Substitutions in a minibinder directed at a DUF3299 protein

The target was a DUF3299 domain-containing protein from Flavobacteriales, possibly represented by a single domain. Its site combined a stretch of β-strands, bearing both charged and hydrophobic side chains, with neighbouring loops rich in aromatic residues and glycine.

Target sequence: MRWLTLKHLFVLLLALQVSSFINKEPFNLSWKSLSETSFSEYFNETKNIWTLEGVFPVSIRKLNGSDVKITGYVIPIDIKKRSYVLSAYPYSSCYFCGGAGPESIVNLQLNDLNHHIETDAIKTFSGVLDLQSRPKNGFYFTLINARIEN

Starting minibinder sequence: RRRRRRLTREERRFLRRFRRFFRRERAGFRRLFRTLGRQNAEEAAQDVDRFLQRRYLAAARRFAGEDGPRLRVYVLRQIERERQLFFFLAQQRR

Folding the sequences together gives this model.
Amino acid sequence: MRWLTLKHLFVLLLALQVSSFINKEPFNLSWKSLSETSFSEYFNETKNIWTLEGVFPVSIRKLNGSDVKITGYVIPIDIKKRSYVLSAYPYSSCYFCGGAGPESIVNLQLNDLNHHIETDAIKTFSGVLDLQSRPKNGFYFTLINARIEN
Amino acid sequence: RRRRRRLTREERRFLRRFRRFFRRERAGFRRLFRTLGRQNAEEAAQDVDRFLQRRYLAAARRFAGEDGPRLRVYVLRQIERERQLFFFLAQQRR
């Protein structure tokens, strides 16, 4: 009787451990992996202009649609709408100031728009990685349902 | 045969001229479209992008050689960044 009780408790503890492992942390996404993205010319027939196409390495293509987390500098792009991007570099050296390329920026589609985040705050965000080779908004990487991690 | 060649003397001269022209025009276009940014900043950025594409593509087509596509990609990266900068600045202004 007591051995059966301990065996059920042990099995329950193992199930809890497996469940915790299955609900594990998002994959750590690095700026190094994102920076391996290359670009080629692309003619947009709809707009009749030449633009860029992103060519993603296998290392990040495999993560497309997966839950990931990444740490970077927060840059507000629309303060009124609480719209932010995550940058590999602080504002003074970032893509918008001419210091880096589009591979250094991740667009954040926040699940909660009530956040106010200061420029250059270093934050870790998690969300579903979305890769767009021909983005309409100019962002090749996006975190969908993005949220701040501890 | 995928090769990264050094740019020719003519290609380097073109990039210097384009960069100088782009810097000069960028300040003027940024001011103009920031003033007009009471409209849609994305539309304004598209207009600047079209203007720059006509000018640089016409000039860039004069370059022959294996580095032609790489030169166009470099210039397209600059145009895309300028478009995003106009969009970014328009959304930051109060």

The 94-residue binder faced this site mainly through helix 4, with support from helix 3. Each mutant was made from, and compared with, the best design so far, termed the baseline. All structures and changes in binding were computed predictions rather than measurements.

(1) The p.Leu76Gln/p.Gln84Met mutant altered helix 4, where Leu76 had rested on target Glu41, Trp50, Thr51 and Leu52, and Gln84 had touched target Tyr95 and hydrogen-bonded to the Asn137 backbone. The pair greatly weakened predicted binding. The binder could not be placed reliably. A polar amide may have suited the leucine's largely hydrophobic surroundings poorly, and methionine could not donate the glutamine's hydrogen bond.

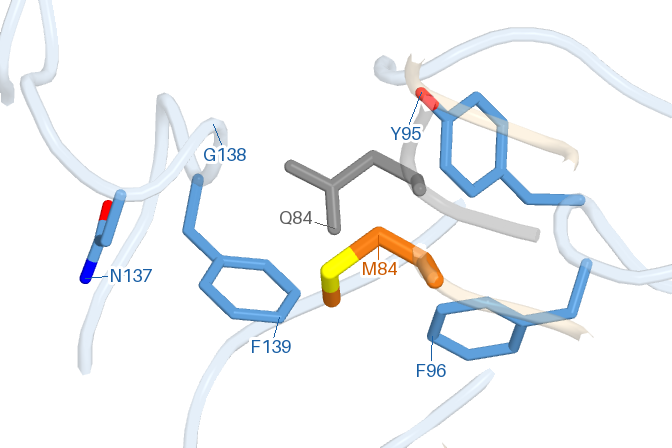
The p.Gln84Met site, with the old side chain in gray, the new in orange, and target residues including Tyr95 and Asn137 in blue. Each close-up shows one of several predicted models, with close polar atoms joined by dashes; the text goes by what most predictions agree on, which may be fewer bonds.

(2) In p.Phe88Ile/p.Gln91Ala, late in helix 4, Phe88 had contacted target Ile75, Ile77, Tyr91 and Phe96, and Gln91 target Asp78. These substitutions improved the modelled affinity and were carried forward. Ile88 retained Ile77 and Phe96, and Ala91 retained Asp78, while binder Val73 gained target Leu52 and the Arg81 backbone bonded to target Tyr95. Smaller side chains possibly let the helix settle more closely.

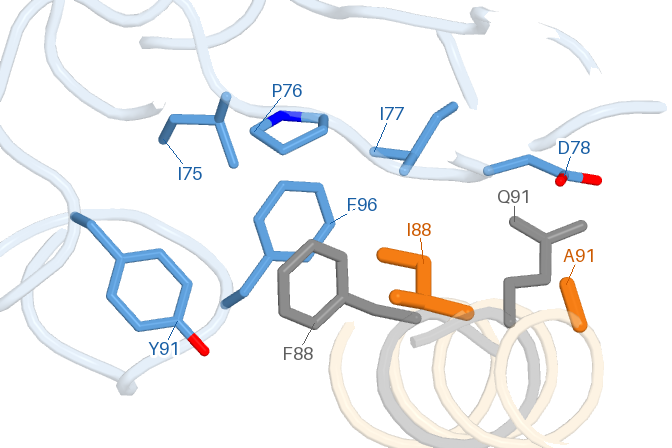
The p.Phe88Ile/p.Gln91Ala sites with target Ile77, Asp78 and Phe96.

(3) The p.Gln84Tyr/p.Arg94Gln mutant replaced Gln84, now lying against target Phe96 and Phe139 and bonded to the Asn137 and Gly138 backbones, and terminal Arg94, whose backbone bonded to target Lys80. Predicted affinity decreased sharply relative to the baseline. Tyr84 kept the aromatic contacts, but the hydrogen bonds at both positions disappeared, and binder Ile88 left target Ile77. Aromatic packing apparently could not compensate.

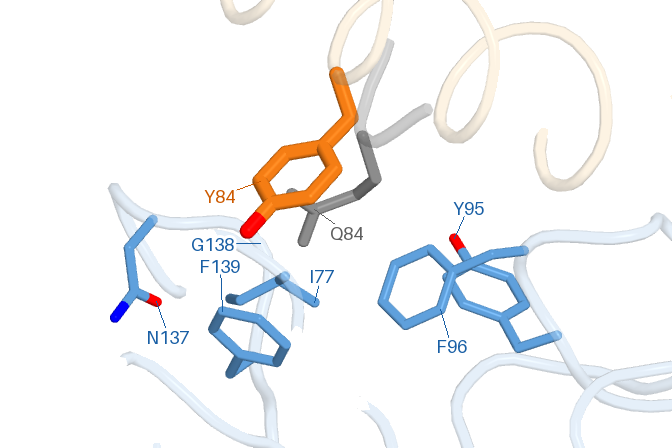
The p.Gln84Tyr site with target Phe96, Asn137, Gly138 and Phe139.

(4) In p.Arg81Met/p.Arg94Gln, the same terminal substitution accompanied replacement of Arg81 in helix 4, which had lain along target Tyr95, Phe96 and Gly98 and hydrogen-bonded to the first two. In the model, this mutant appeared worse at binding. The binder shifted, Met81 kept only the packing against Tyr95 and Gly98, and Gln94 grazed target Lys80. Lost hydrogen bonds at either position could have been responsible.

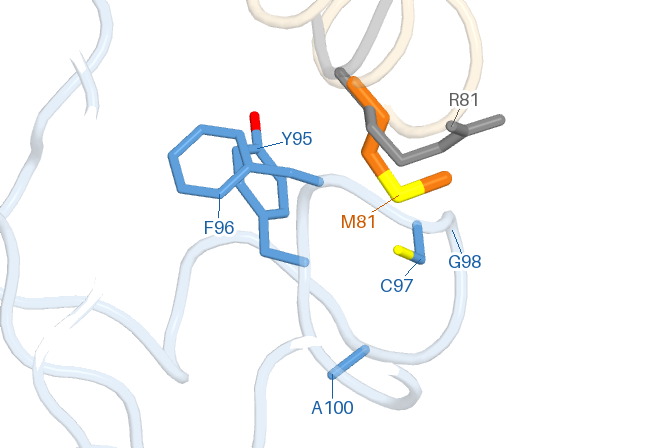
The p.Arg81Met site with target Tyr95, Phe96 and Gly98.

(5) The p.Arg4Ile/p.Arg81Tyr mutant changed Arg4, an N-terminal loop residue without a lasting partner, and again removed the arginine beside target Tyr95 and Phe96. It severely weakened computed binding. No dependable arrangement emerged, leaving the cause uncertain, although a rigid ring may have fitted this target loop poorly.

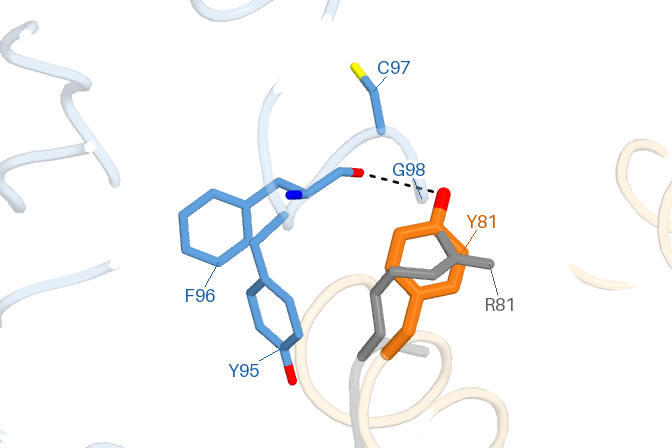
The p.Arg81Tyr site with target Tyr95, Phe96 and Gly98.

(6) In p.Gln53Tyr/p.Glu80Trp, Gln53 of helix 3 had touched target Ile49 and Trp50 and bonded to the latter's backbone, while Glu80 of helix 4 had touched target Leu52 and bonded to Tyr140. The resulting predicted affinity was badly compromised. The complex was too uncertain to yield contacts; either enlarged side chain might have disrupted a polar anchor.

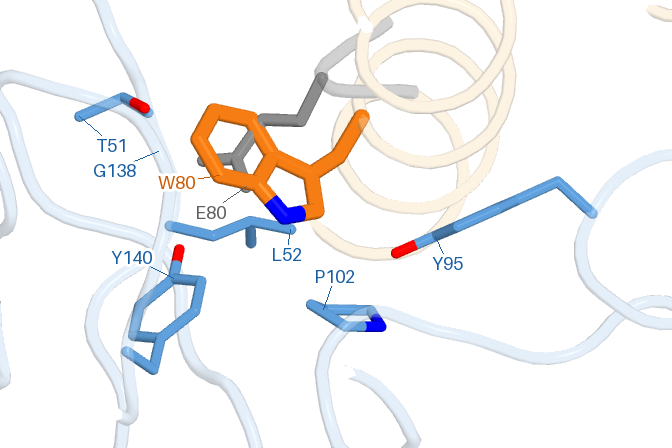
The p.Glu80Trp site with target Thr51, Leu52 and Tyr140.

(7) The p.Arg72His/p.Gln84Ser mutant replaced the helix 4 residues that formed a salt bridge with target Glu41 and hydrogen bonds with target Asn137 and Gly138, respectively. Expected affinity fell far below the baseline. No binding mode was well defined, plausibly because the shorter side chains could not reach these partners and histidine is mostly uncharged.

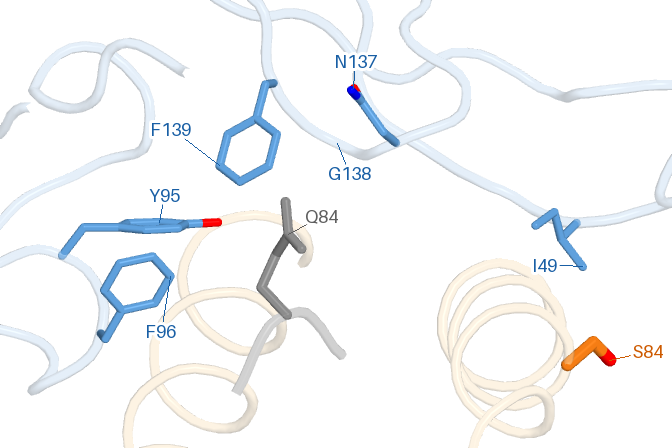
The p.Gln84Ser variant laid onto the earlier pose, with target Phe96, Asn137 and Gly138.

(8) In p.Arg1Asp/p.Ala60Arg, neither the N-terminal Arg1 nor Ala60 of helix 3 had contacted the target consistently. The modelled binder appeared better at binding and became the baseline. Arg60 formed a salt bridge with target Glu41, whereas Asp1 remained unengaged. Binder Glu80 gained a hydrogen bond to target Thr51, and binder Gln53 lost its packing against target Trp50. The new charge pair was the likeliest explanation, although it was not tested alone.

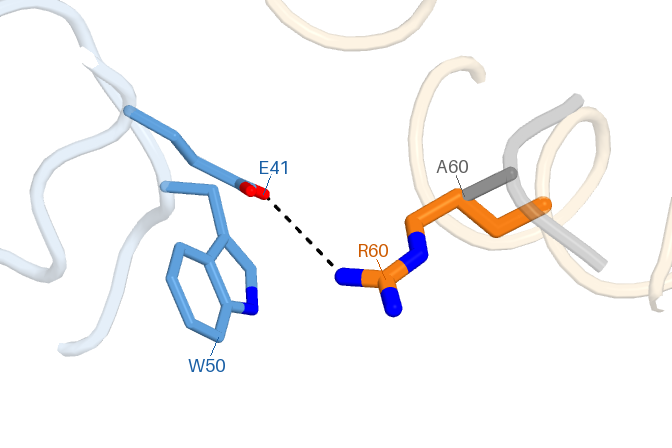
The p.Ala60Arg site with target Glu41 and Trp50.

(9) The p.Arg3Lys/p.Arg60Leu mutant exchanged an unengaged loop residue and the arginine newly paired with target Glu41. This greatly weakened predicted binding. Neither replacement held a contact. Despite some packing gains elsewhere, binder Tyr56 lost target Glu41 and Trp50, and binder Asp49 lost its salt bridge to target Lys47, suggesting that helix 3 had loosened.

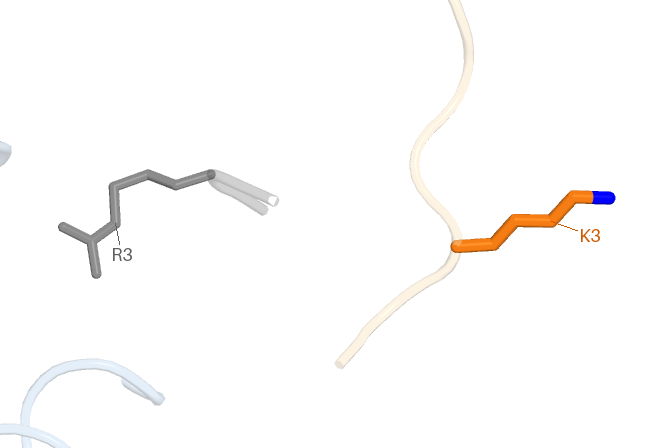
The p.Arg3Lys site, with the old binder laid onto the new pose and no target residue nearby.

(10) In p.Glu80Val/p.Arg83Gly, Glu80 had hydrogen-bonded to target Thr51, Tyr140 and the Leu52 backbone, while Arg83, a helical turn away, had approached the similarly charged target Lys47. Together the substitutions gave a severely compromised computed affinity. The binder's position became indeterminate. Valine could not reproduce those bonds, and glycine may have destabilised the helix.

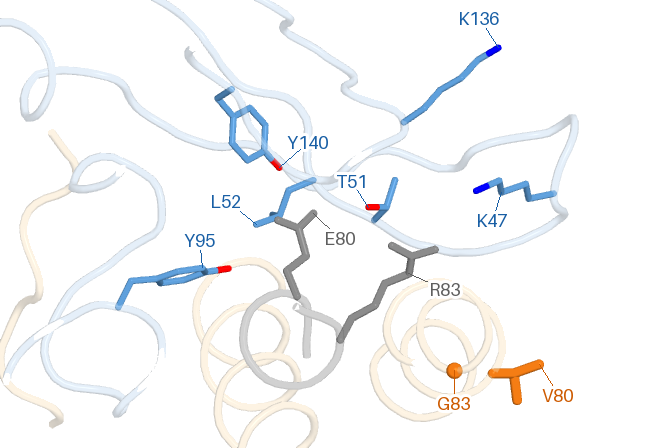
The p.Glu80Val/p.Arg83Gly variant laid onto the earlier pose, with target Lys47, Thr51, Leu52 and Tyr140.

(11) The p.Arg3Ile/p.Arg83Glu mutant changed the unengaged Arg3 and reversed the charge near target Lys47. Against the baseline, predicted affinity decreased steeply. Neither new residue found a stable partner, so no salt bridge resulted, and binder Glu80 lost its bond to the target Leu52 backbone. These modest contact changes did not explain so large a decline.

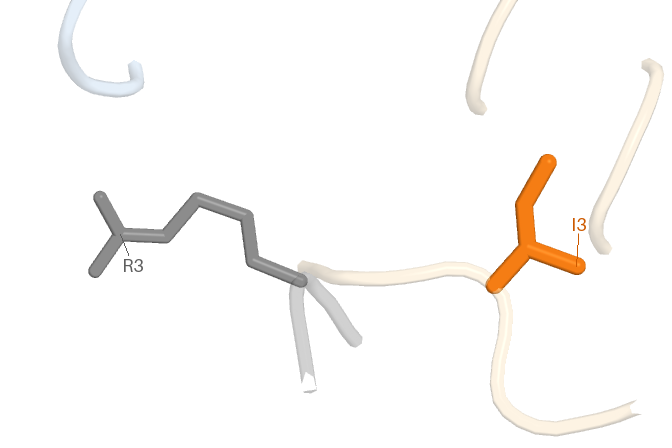
The p.Arg3Ile site, with the old binder laid onto the new pose and no target residue nearby.

(12) In p.Val73Gln/p.Leu76Ile, Val73 of helix 4 had rested on target Phe39, Ser40 and Leu52, and Leu76 on the adjoining surface around target Trp50. In the model, the binder appeared much worse at binding. Gln73 exchanged that packing for a hydrogen bond to the Phe39 backbone, while Ile76 kept the leucine's partners. Lost hydrophobic contact or the β-branched shape of isoleucine could have accounted for this.

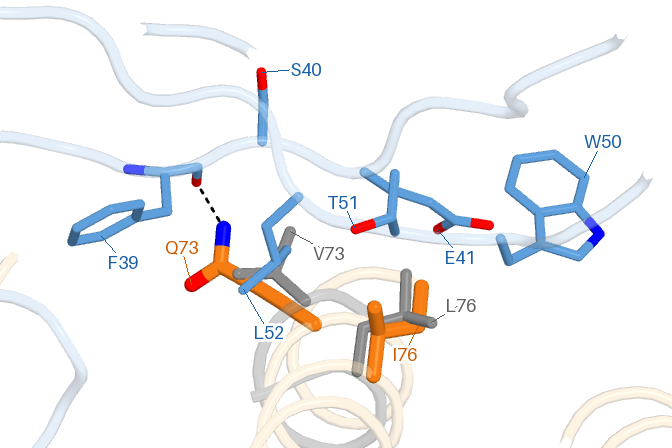
The p.Val73Gln/p.Leu76Ile sites with target Phe39, Ser40, Trp50 and Leu52.

(13) The p.Gln53Lys/p.Tyr56Trp mutant altered helix 3, where Gln53 had touched target Ile49 and bonded to the Trp50 backbone, and Tyr56 had touched Trp50 and bonded to target Glu41. Predicted binding was drastically weakened. No credible placement was found. Lysine lacked the amide and tryptophan the hydroxyl, so either hydrogen bond may have failed.

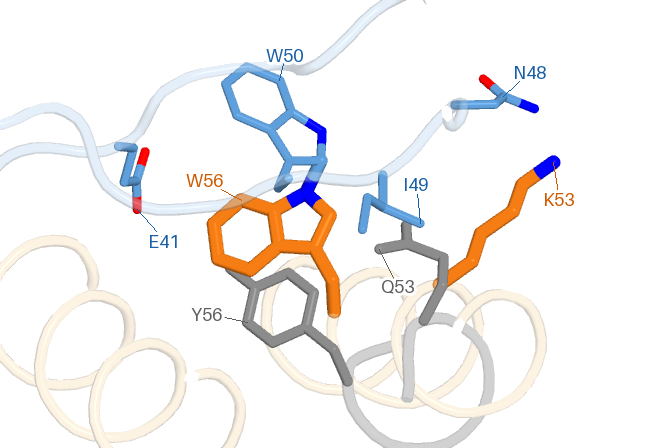
The p.Gln53Lys/p.Tyr56Trp sites with target Glu41, Ile49 and Trp50.

(14) In p.Leu76Tyr/p.Ala91Asn, Leu76 had sat among target Glu41, Trp50, Thr51 and Leu52, and Ala91 against target Asp78. Introducing the pair left the expected affinity heavily compromised. Contacts could not be assigned, but tyrosine was perhaps too large for the space against the strands.

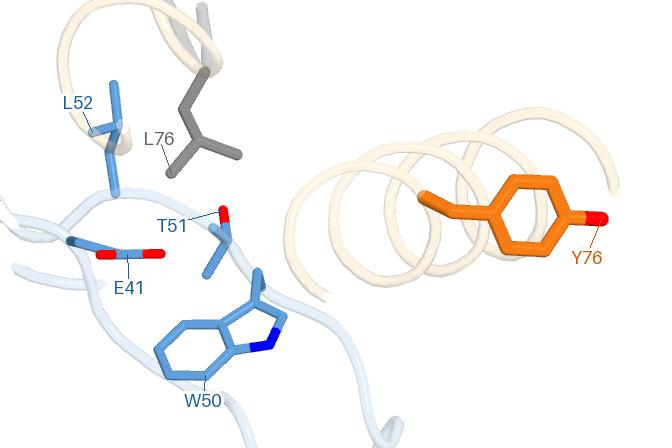
The p.Leu76Tyr variant laid onto the earlier pose, with target Glu41, Trp50, Thr51 and Leu52.

(15) The p.Glu80Tyr/p.Arg81Met mutant replaced Glu80, bonded to target Thr51, Leu52 and Tyr140, and Arg81, which lay along target Tyr95, Phe96 and Gly98. Predicted affinity increased over the baseline, and both substitutions were retained. The binder shifted: Tyr80 met target Pro102, Gly138 and Tyr140 and bonded to the Gly138 backbone, while Met81 contacted target Tyr95, Ala100, Gly101 and Ile105. Binder Ile88 gained target Ile75, Tyr91 and Tyr95, although binder Val73 and Arg77 left target Leu52, and binder Gln84 lost its bond to target Asn137. Broader packing against the loops probably outweighed these losses. Since Met81 had fared worse alongside Gln94, its value may have depended on context.

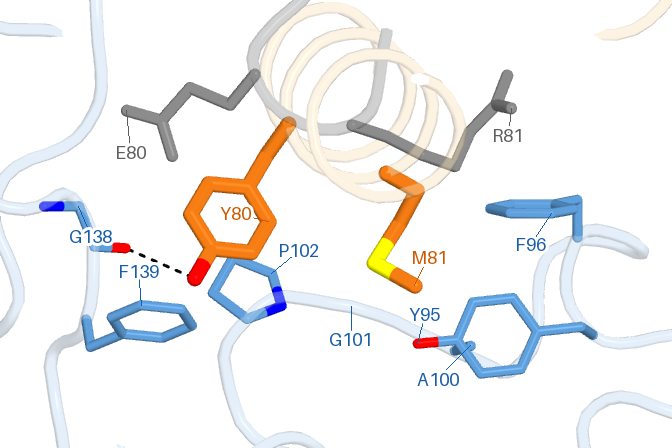
The p.Glu80Tyr/p.Arg81Met sites with target Tyr95, Ala100, Pro102 and Gly138.

The best design overall thus carried p.Arg1Asp/p.Ala60Arg/p.Glu80Tyr/p.Arg81Met/p.Phe88Ile/p.Gln91Ala. It was predicted to bind far better than the starting design, through a confidently modelled interface.

Final sequence: DRRRRRLTREERRFLRRFRRFFRRERAGFRRLFRTLGRQNAEEAAQDVDRFLQRRYLAARRRFAGEDGPRLRVYVLRQIYMERQLFFILAAQRR

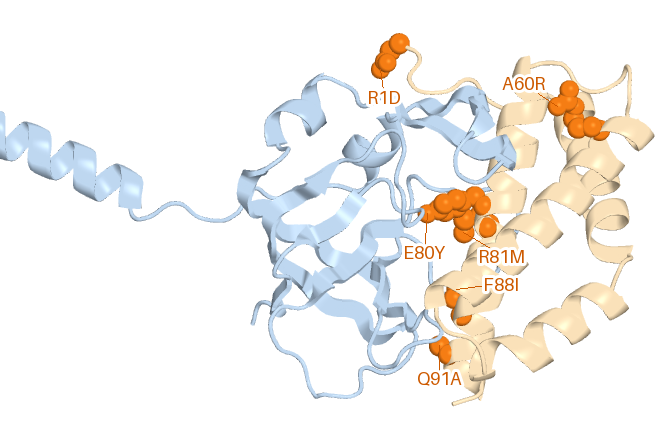
The final complex, with the target pale blue, the binder pale orange and side chains differing from the start as orange spheres.

At the target's strands, the predictions favored hydrophobic Val73 and Leu76 on the binder, bordered by polar anchors: Tyr56, Arg60 and Arg72 around target Glu41, Gln53 at the target Trp50 backbone, and Asp49 opposite target Lys47. At the loops, they favored binder Tyr80 together with flexible, nonpolar Met81, and compact Ile88 together with Ala91, while binder Arg77 remained paired with target Glu103. They disfavored every mutant that replaced binder Gln53, Leu76 or Gln84, removed a partner of target Glu41, or replaced binder Arg83 despite its apparent charge repulsion. Because substitutions always came in pairs, these preferences for individual positions remained inferences.